# A minibinder for the bacterial RNA-binding protein KhpA

Target sequence: MEAIARTILEALVTAPDALRIECQEEDENRFKVSIQVDPVDVGKVIGKQGRTINAIRVVMKAAASKRQQQVNVELLT

Starting binder sequence: SSFEEFREAARDIFSIFRAVFKSLRSSHNKDLFEEIYDAFFSAFMAPAIESGAASEEEIQEAREEFEEFEEEFERAQ

The predicted pose of the binder on its target:
Amino acid sequence: MEAIARTILEALVTAPDALRIECQEEDENRFKVSIQVDPVDVGKVIGKQGRTINAIRVVMKAAASKRQQQVNVELLT
Amino acid sequence: SSFEEFREAARDIFSIFRAVFKSLRSSHNKDLFEEIYDAFFSAFMAPAIESGAASEEEIQEAREEFEEFEEEFERAQ
């Protein structure tokens, strides 16, 4: 899960050095992915009306579902 | 209109994932490429077609572009 999130966010942000992604297993086959970006990139990651961050969340949930896993994705501001 | 806003958001999201697929081609990570592409298609292409949020022409253009990236990735293997 972390690799998918990293690939997406690295393609999106202007300050990849500030990009931090943590993946924590909360239960068997259930993960939480926490994302931090430089404040300058927060608006870009969220997107208009939150459409970008929601798109990222939906893609990651679809990928996890194919592995019979669940994922929660949050952007830490 | 709200439909026009959804169409613009869909194009923004396709642009983001275009950059993602270019990055994956550079890394030669075929498994991750396929996983993200399948998830992206399931999350956005299929629902956009069903809901009418994007025109068939816009969807076909995006599909052709992603097929082009997949072909370039296979050639680079």

All structures and binding effects described here come from computation, with none measured in the laboratory.

## The charged edges

Trial 1. What does S23R/D38S do to the starting binder?

Prediction: The result is a better predicted binder, and both swaps are kept. On helix 1, S23 has no steady contact, whereas R23 lies against target E10 and A11 and forms a salt bridge with E10. On helix 2, S38 trades the aspartate's salt bridge with target K66 for a hydrogen bond. The long, positive arginine plausibly helps, but the two effects cannot be separated.

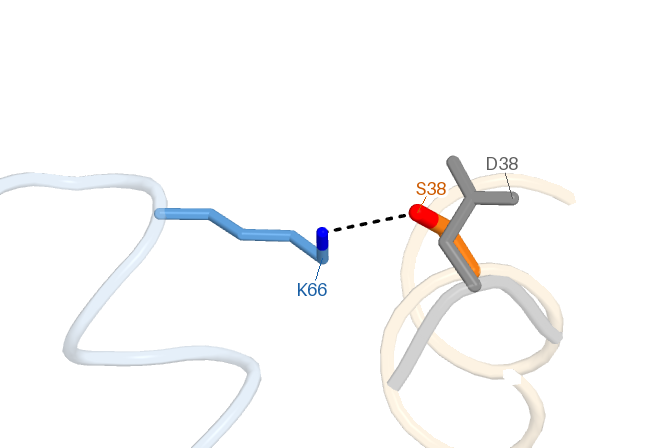
D38S beside target K66, with the old side chain gray, the new one orange and target residues blue. Throughout, dashed lines are the polar contacts of just the one model drawn; the description keeps to bonds found in a majority of the models.

Trial 2. How does R23E/S38D compare with the best design so far?

Prediction: It is a far poorer predicted binder, with no reliable placement on the target. Since D38 merely restores the starting residue, suspicion falls on E23, which puts a negative charge where arginine pairs with target E10.

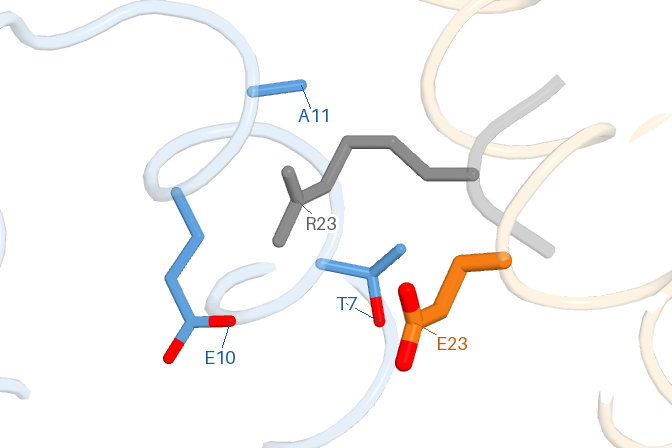
R23E with target T7, E10 and A11.

## The faces of the two helices

Trial 3. What follows from A19G/L32M/I36A?

Prediction: This variant is a far poorer predicted binder, and its position is uncertain. Before the swaps, A19 grazes target A11, L32 meets target A3, and I36 rests on target I4 and T7. Alanine may leave a gap at 36 and glycine may loosen helix 1, but no swap is tested alone.

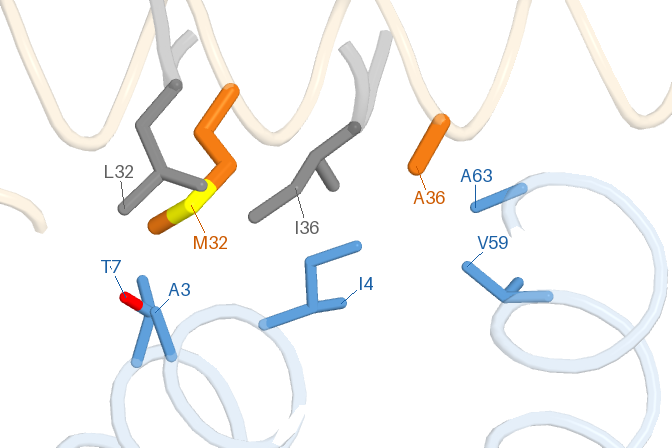
L32M and I36A with target A3, I4 and T7.

Trial 4. What happens with I16L, on helix 1?

Prediction: Leucine makes a better predicted binder and is carried forward. I16 touches target L12 and T52, while L16 nestles among target I8, L12, A55 and I56. Branching farther from the backbone probably suits this hydrophobic pocket.

Other contacts shift too. Binder E8 gains a salt bridge with target R51, and D12 replaces A9 against that arginine. Binder F40 reaches target I8, while F17 leaves target I8 and V59.

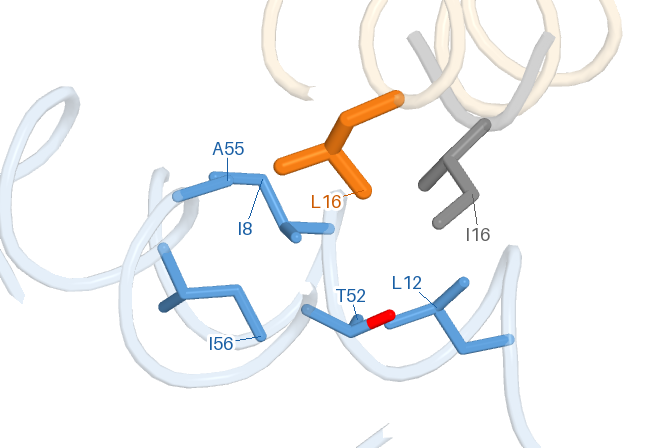
I16L among target I8, L12, T52, A55 and I56.

Trial 5. How does the design respond to F21A/E50R?

Prediction: It becomes a far poorer predicted binder, without a dependable bound arrangement. Neither F21 on helix 1 nor E50 on helix 2 steadily touches the target, so contacts do not explain this. Losing the large phenylalanine could disturb the binder's own fold.

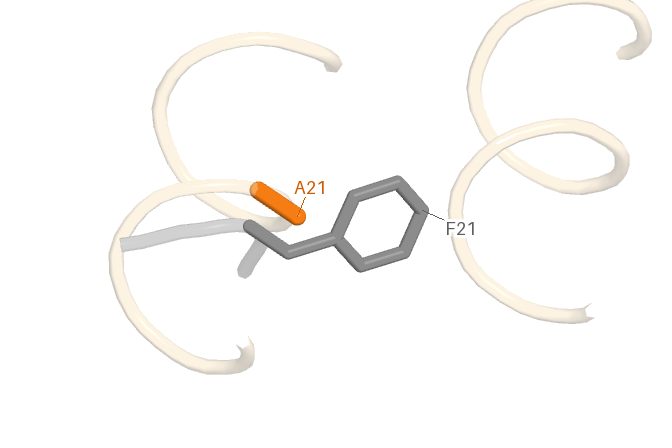
F21A, with no target residue close enough to be drawn.

Trial 6. What is the effect of E8R/A39I/A46L?

Prediction: The trio gives a far poorer predicted binder that cannot be placed with confidence. E8R puts a positive residue where glutamate pairs with target R51. On helix 2, A39 touches target A63, and A46 has no steady partner. Repulsion or crowding could contribute, but the cause is unresolved.

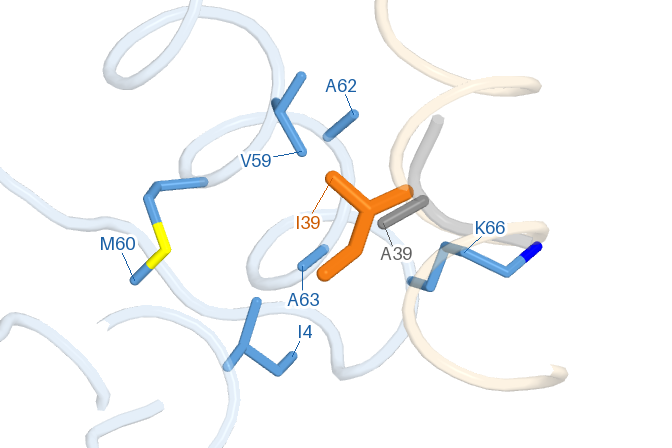
A39I, laid onto the earlier design's pose, near target I4, V59, A62, A63 and K66.

Trial 7. Where does E8A/L16F/A39S leave the design?

Prediction: It is a far poorer predicted binder, and no trustworthy complex emerges. Alanine cannot keep the salt bridge with target R51, and serine brings a polar group to the spot beside target A63. Phenylalanine may also be too bulky for the pocket that holds L16.

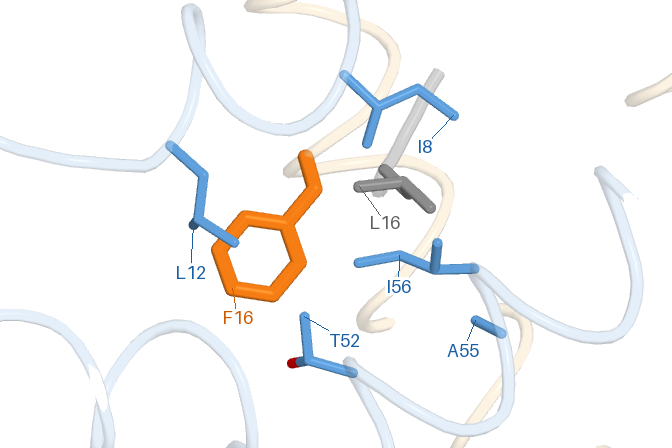
L16F with target I8, L12, A55 and I56.

Trial 8. What comes of I13Y/V20I, both on helix 1?

Prediction: The pair yields a poorer predicted binder. Y13 meets target A55 and V59, where I13 meets target V58. I20 keeps the valine's contact with target I8 and adds A11, but binder F40 loses target I8. The larger side chains may disturb the neighboring fit.

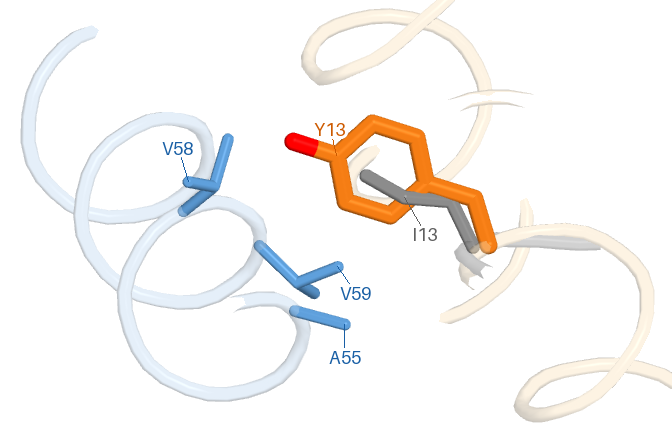
I13Y with target A55, V58 and V59.

Trial 9. How does E8W/L16Y/I36S fare?

Prediction: This is a far poorer predicted binder, with no convincing placement. Tryptophan removes the charge that pairs with target R51, and serine offers little hydrophobic surface to target I4 and T7. Both aromatic residues tried at 16 appear in far poorer variants, which suggests a tight pocket, although other swaps accompany each.

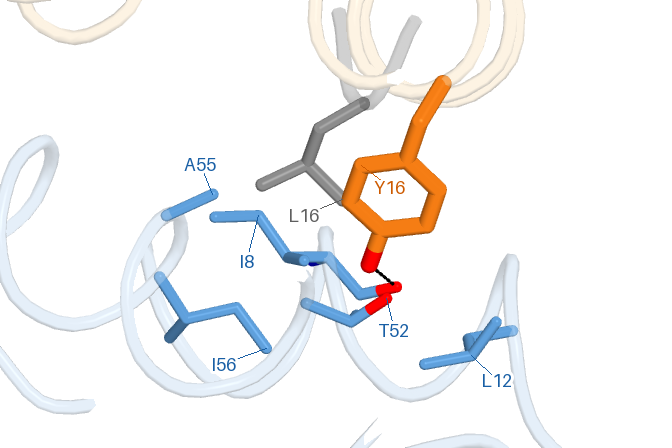
L16Y with target I8, L12, A55 and I56.

## Helix 2 against the target's first helix

Trial 10. What does I36M do alone?

Prediction: It produces a far poorer predicted binder. M36 keeps the isoleucine's contacts with target I4 and T7 and also reaches I8. Binder F17 regains target I8 and V59, and R23 adds a hydrogen bond to the backbone of target E10. However, binder L16 loses target I8, and E8 and D12 both lose target R51. The longer side chain may unsettle helix 1 in this design.

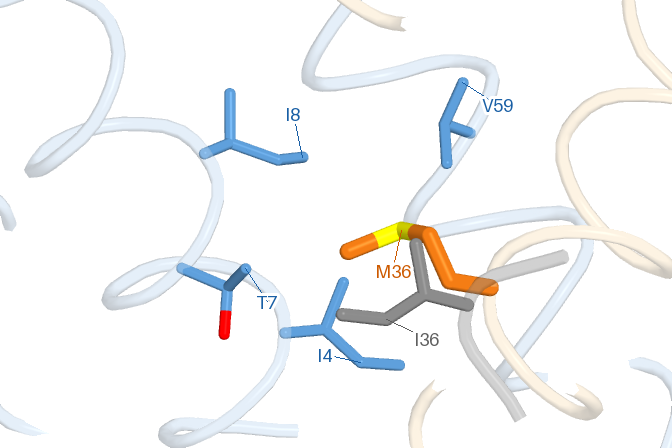
I36M with target I4, T7, I8 and V59.

Trial 11. What about I36M/A53G?

Prediction: This is about as good a predicted binder as the best design so far, which stays. M36 again adds target I8, while binder E8 loses its salt bridge and L24 loses target T7. Position 53, in a loop, has no steady contact as either residue. A more flexible loop might accommodate the methionine, but contacts do not establish this.

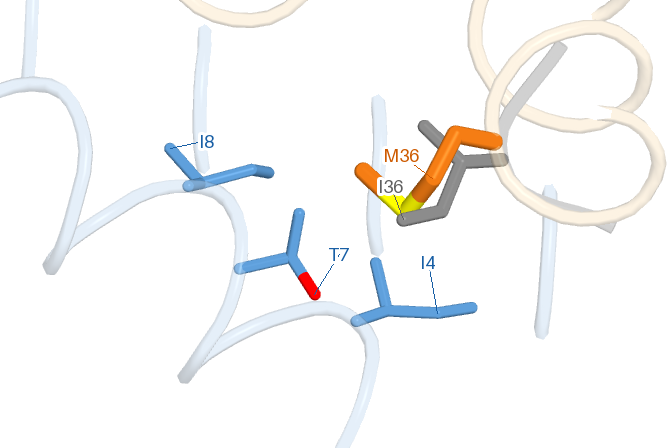
I36M with target I4, T7 and I8.

## The rim of the interface

Trial 12. What changes with K22E/P47V?

Prediction: The design becomes a far better predicted binder, and both swaps stay. Position 22 on helix 1 has no steady contact before or after, and V47 only brushes target V58, where proline has no steady partner. Binder A39 loses its packing with target A63, and binder R11 comes near the similarly charged target R51. These contacts do not explain the gain. Removing proline may steady helix 2, though K22E could also matter.

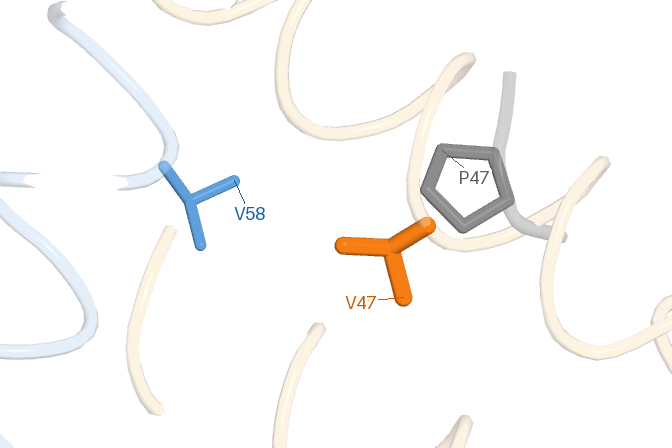
P47V beside target V58.

Trial 13. What results from E8R/R11E/E35Y?

Prediction: Together they make a better predicted binder, and all are retained. R8 gives up the salt bridge with target R51 and lies against it despite their like charges. E11 barely reaches that residue but removes a nearby positive charge, perhaps offsetting R8. On helix 2, Y35 keeps the contact with target I4 and exchanges a salt bridge with target R67 for a hydrogen bond to the backbone of target M1. No single swap can take the credit.

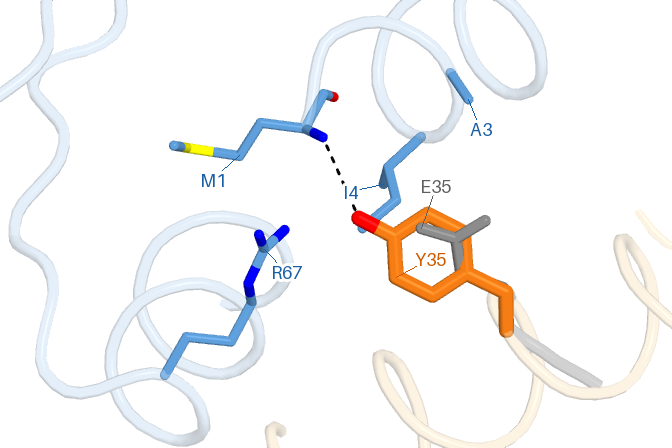
E35Y with target M1, A3, I4 and R67.

Trial 14. How does R8Y/Y35R/A43M compare?

Prediction: It is a far poorer predicted binder. Y8 only skims target R51. R35 still touches target I4, but loses the bond to target M1 and presses against target R67, where repulsion is plausible. M43 meets target V58 and A62, whereas alanine meets V58 and V59. New contacts from binder L32, A39 and S42 to target A3, A63 and K66, respectively, do not compensate.

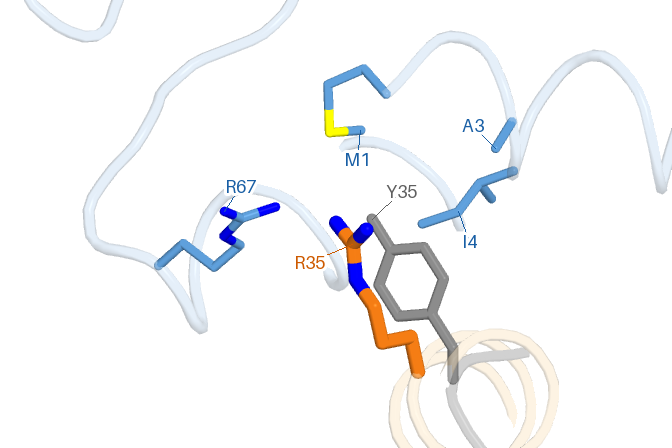
Y35R with target M1, A3, I4 and R67.

## The middle of helix 2

Trial 15. What is the outcome of I36M/A39I?

Prediction: The variant is a comparable predicted binder and is not adopted. M36 once more adds target I8. A39 only grazes its surroundings, while I39 settles against target I4 and A63. Binder Y35 loses its bond to target M1, which may cancel any benefit from the extra packing.

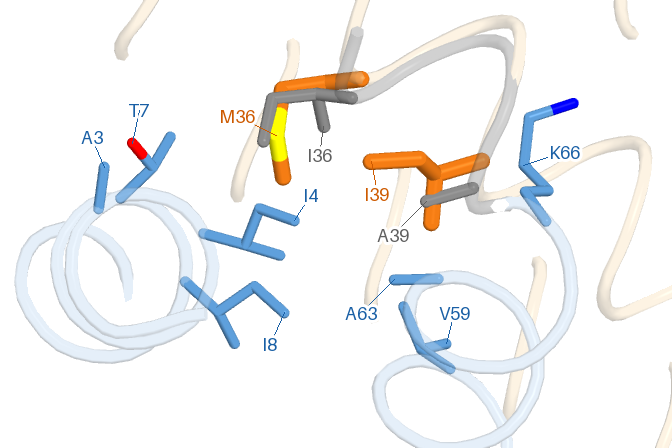
A39I and I36M with target I4, T7, I8 and A63.

Trial 16. What does A39I/A46L bring?

Prediction: It is neither a better nor a poorer predicted binder, and the best design so far stands. I39 again meets target I4 and A63. L46 reaches target K61 and A62, unlike alanine, and binder E50 pairs with target K61. Against this, binder L24 loses target T7, and the hydrogen bonds from Y35 and S38 disappear. Both swaps also appear in trial 6, so their effect there apparently depends on the rest of the sequence.

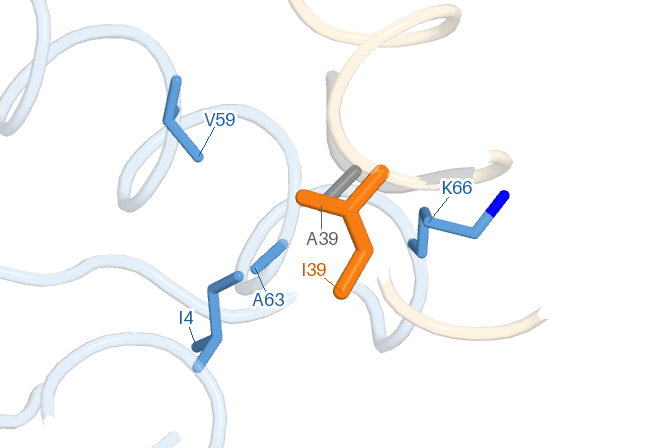
A39I with target I4, V59, A63 and K66.

## What KhpA wants from a binder

The overall best design comes from trial 13 and carries E8R/R11E/I16L/K22E/S23R/E35Y/D38S/P47V. It is a far better predicted binder than the start, with a confidently modelled interface.

Final binder sequence: SSFEEFRRAAEDIFSLFRAVFERLRSSHNKDLFEYIYSAFFSAFMAVAIESGAASEEEIQEAREEFEEFEEEFERAQ

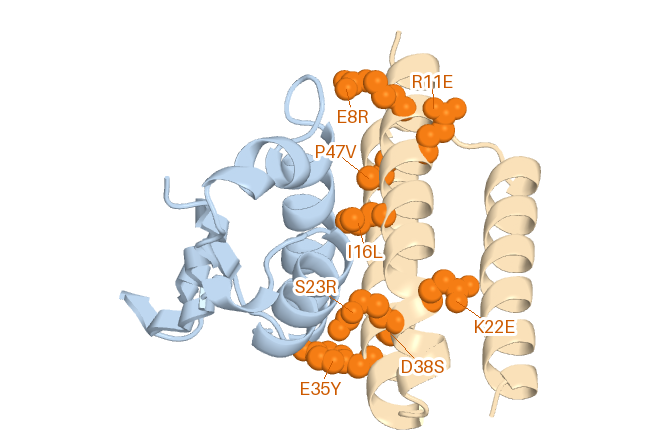
The final complex, with the target pale blue, the binder pale orange and side chains that differ from the start as orange spheres.

The predictions favor a center of closely fitting hydrophobic side chains. The clearest case is leucine at binder position 16, among target I8, L12, A55 and I56. Around it, binder V20 and F40 cover target I8, F40 and the small A43 meet target V59, I36 rests on target I4 and T7, and L24 also touches target T7.

At the edges, they favor a positive residue at 23 facing target E10, and hydrogen-bonding residues at 35 and 38 for target M1 and K66. Binder D12 supplies a salt bridge to target R51, with R8 tolerated in the company of E11. The pair E22 and V47 is strongly favored despite making almost no contact.

The predictions count against a negative charge at 23, arginine at 35, aromatic rings at 16, small residues at 36 and removal of F21, although each warning comes from combined swaps. Extra bulk at 13, 20, 36, 39, 43 or 46 brings no predicted gain in the variants tried, and new contacts often come with the loss of existing ones.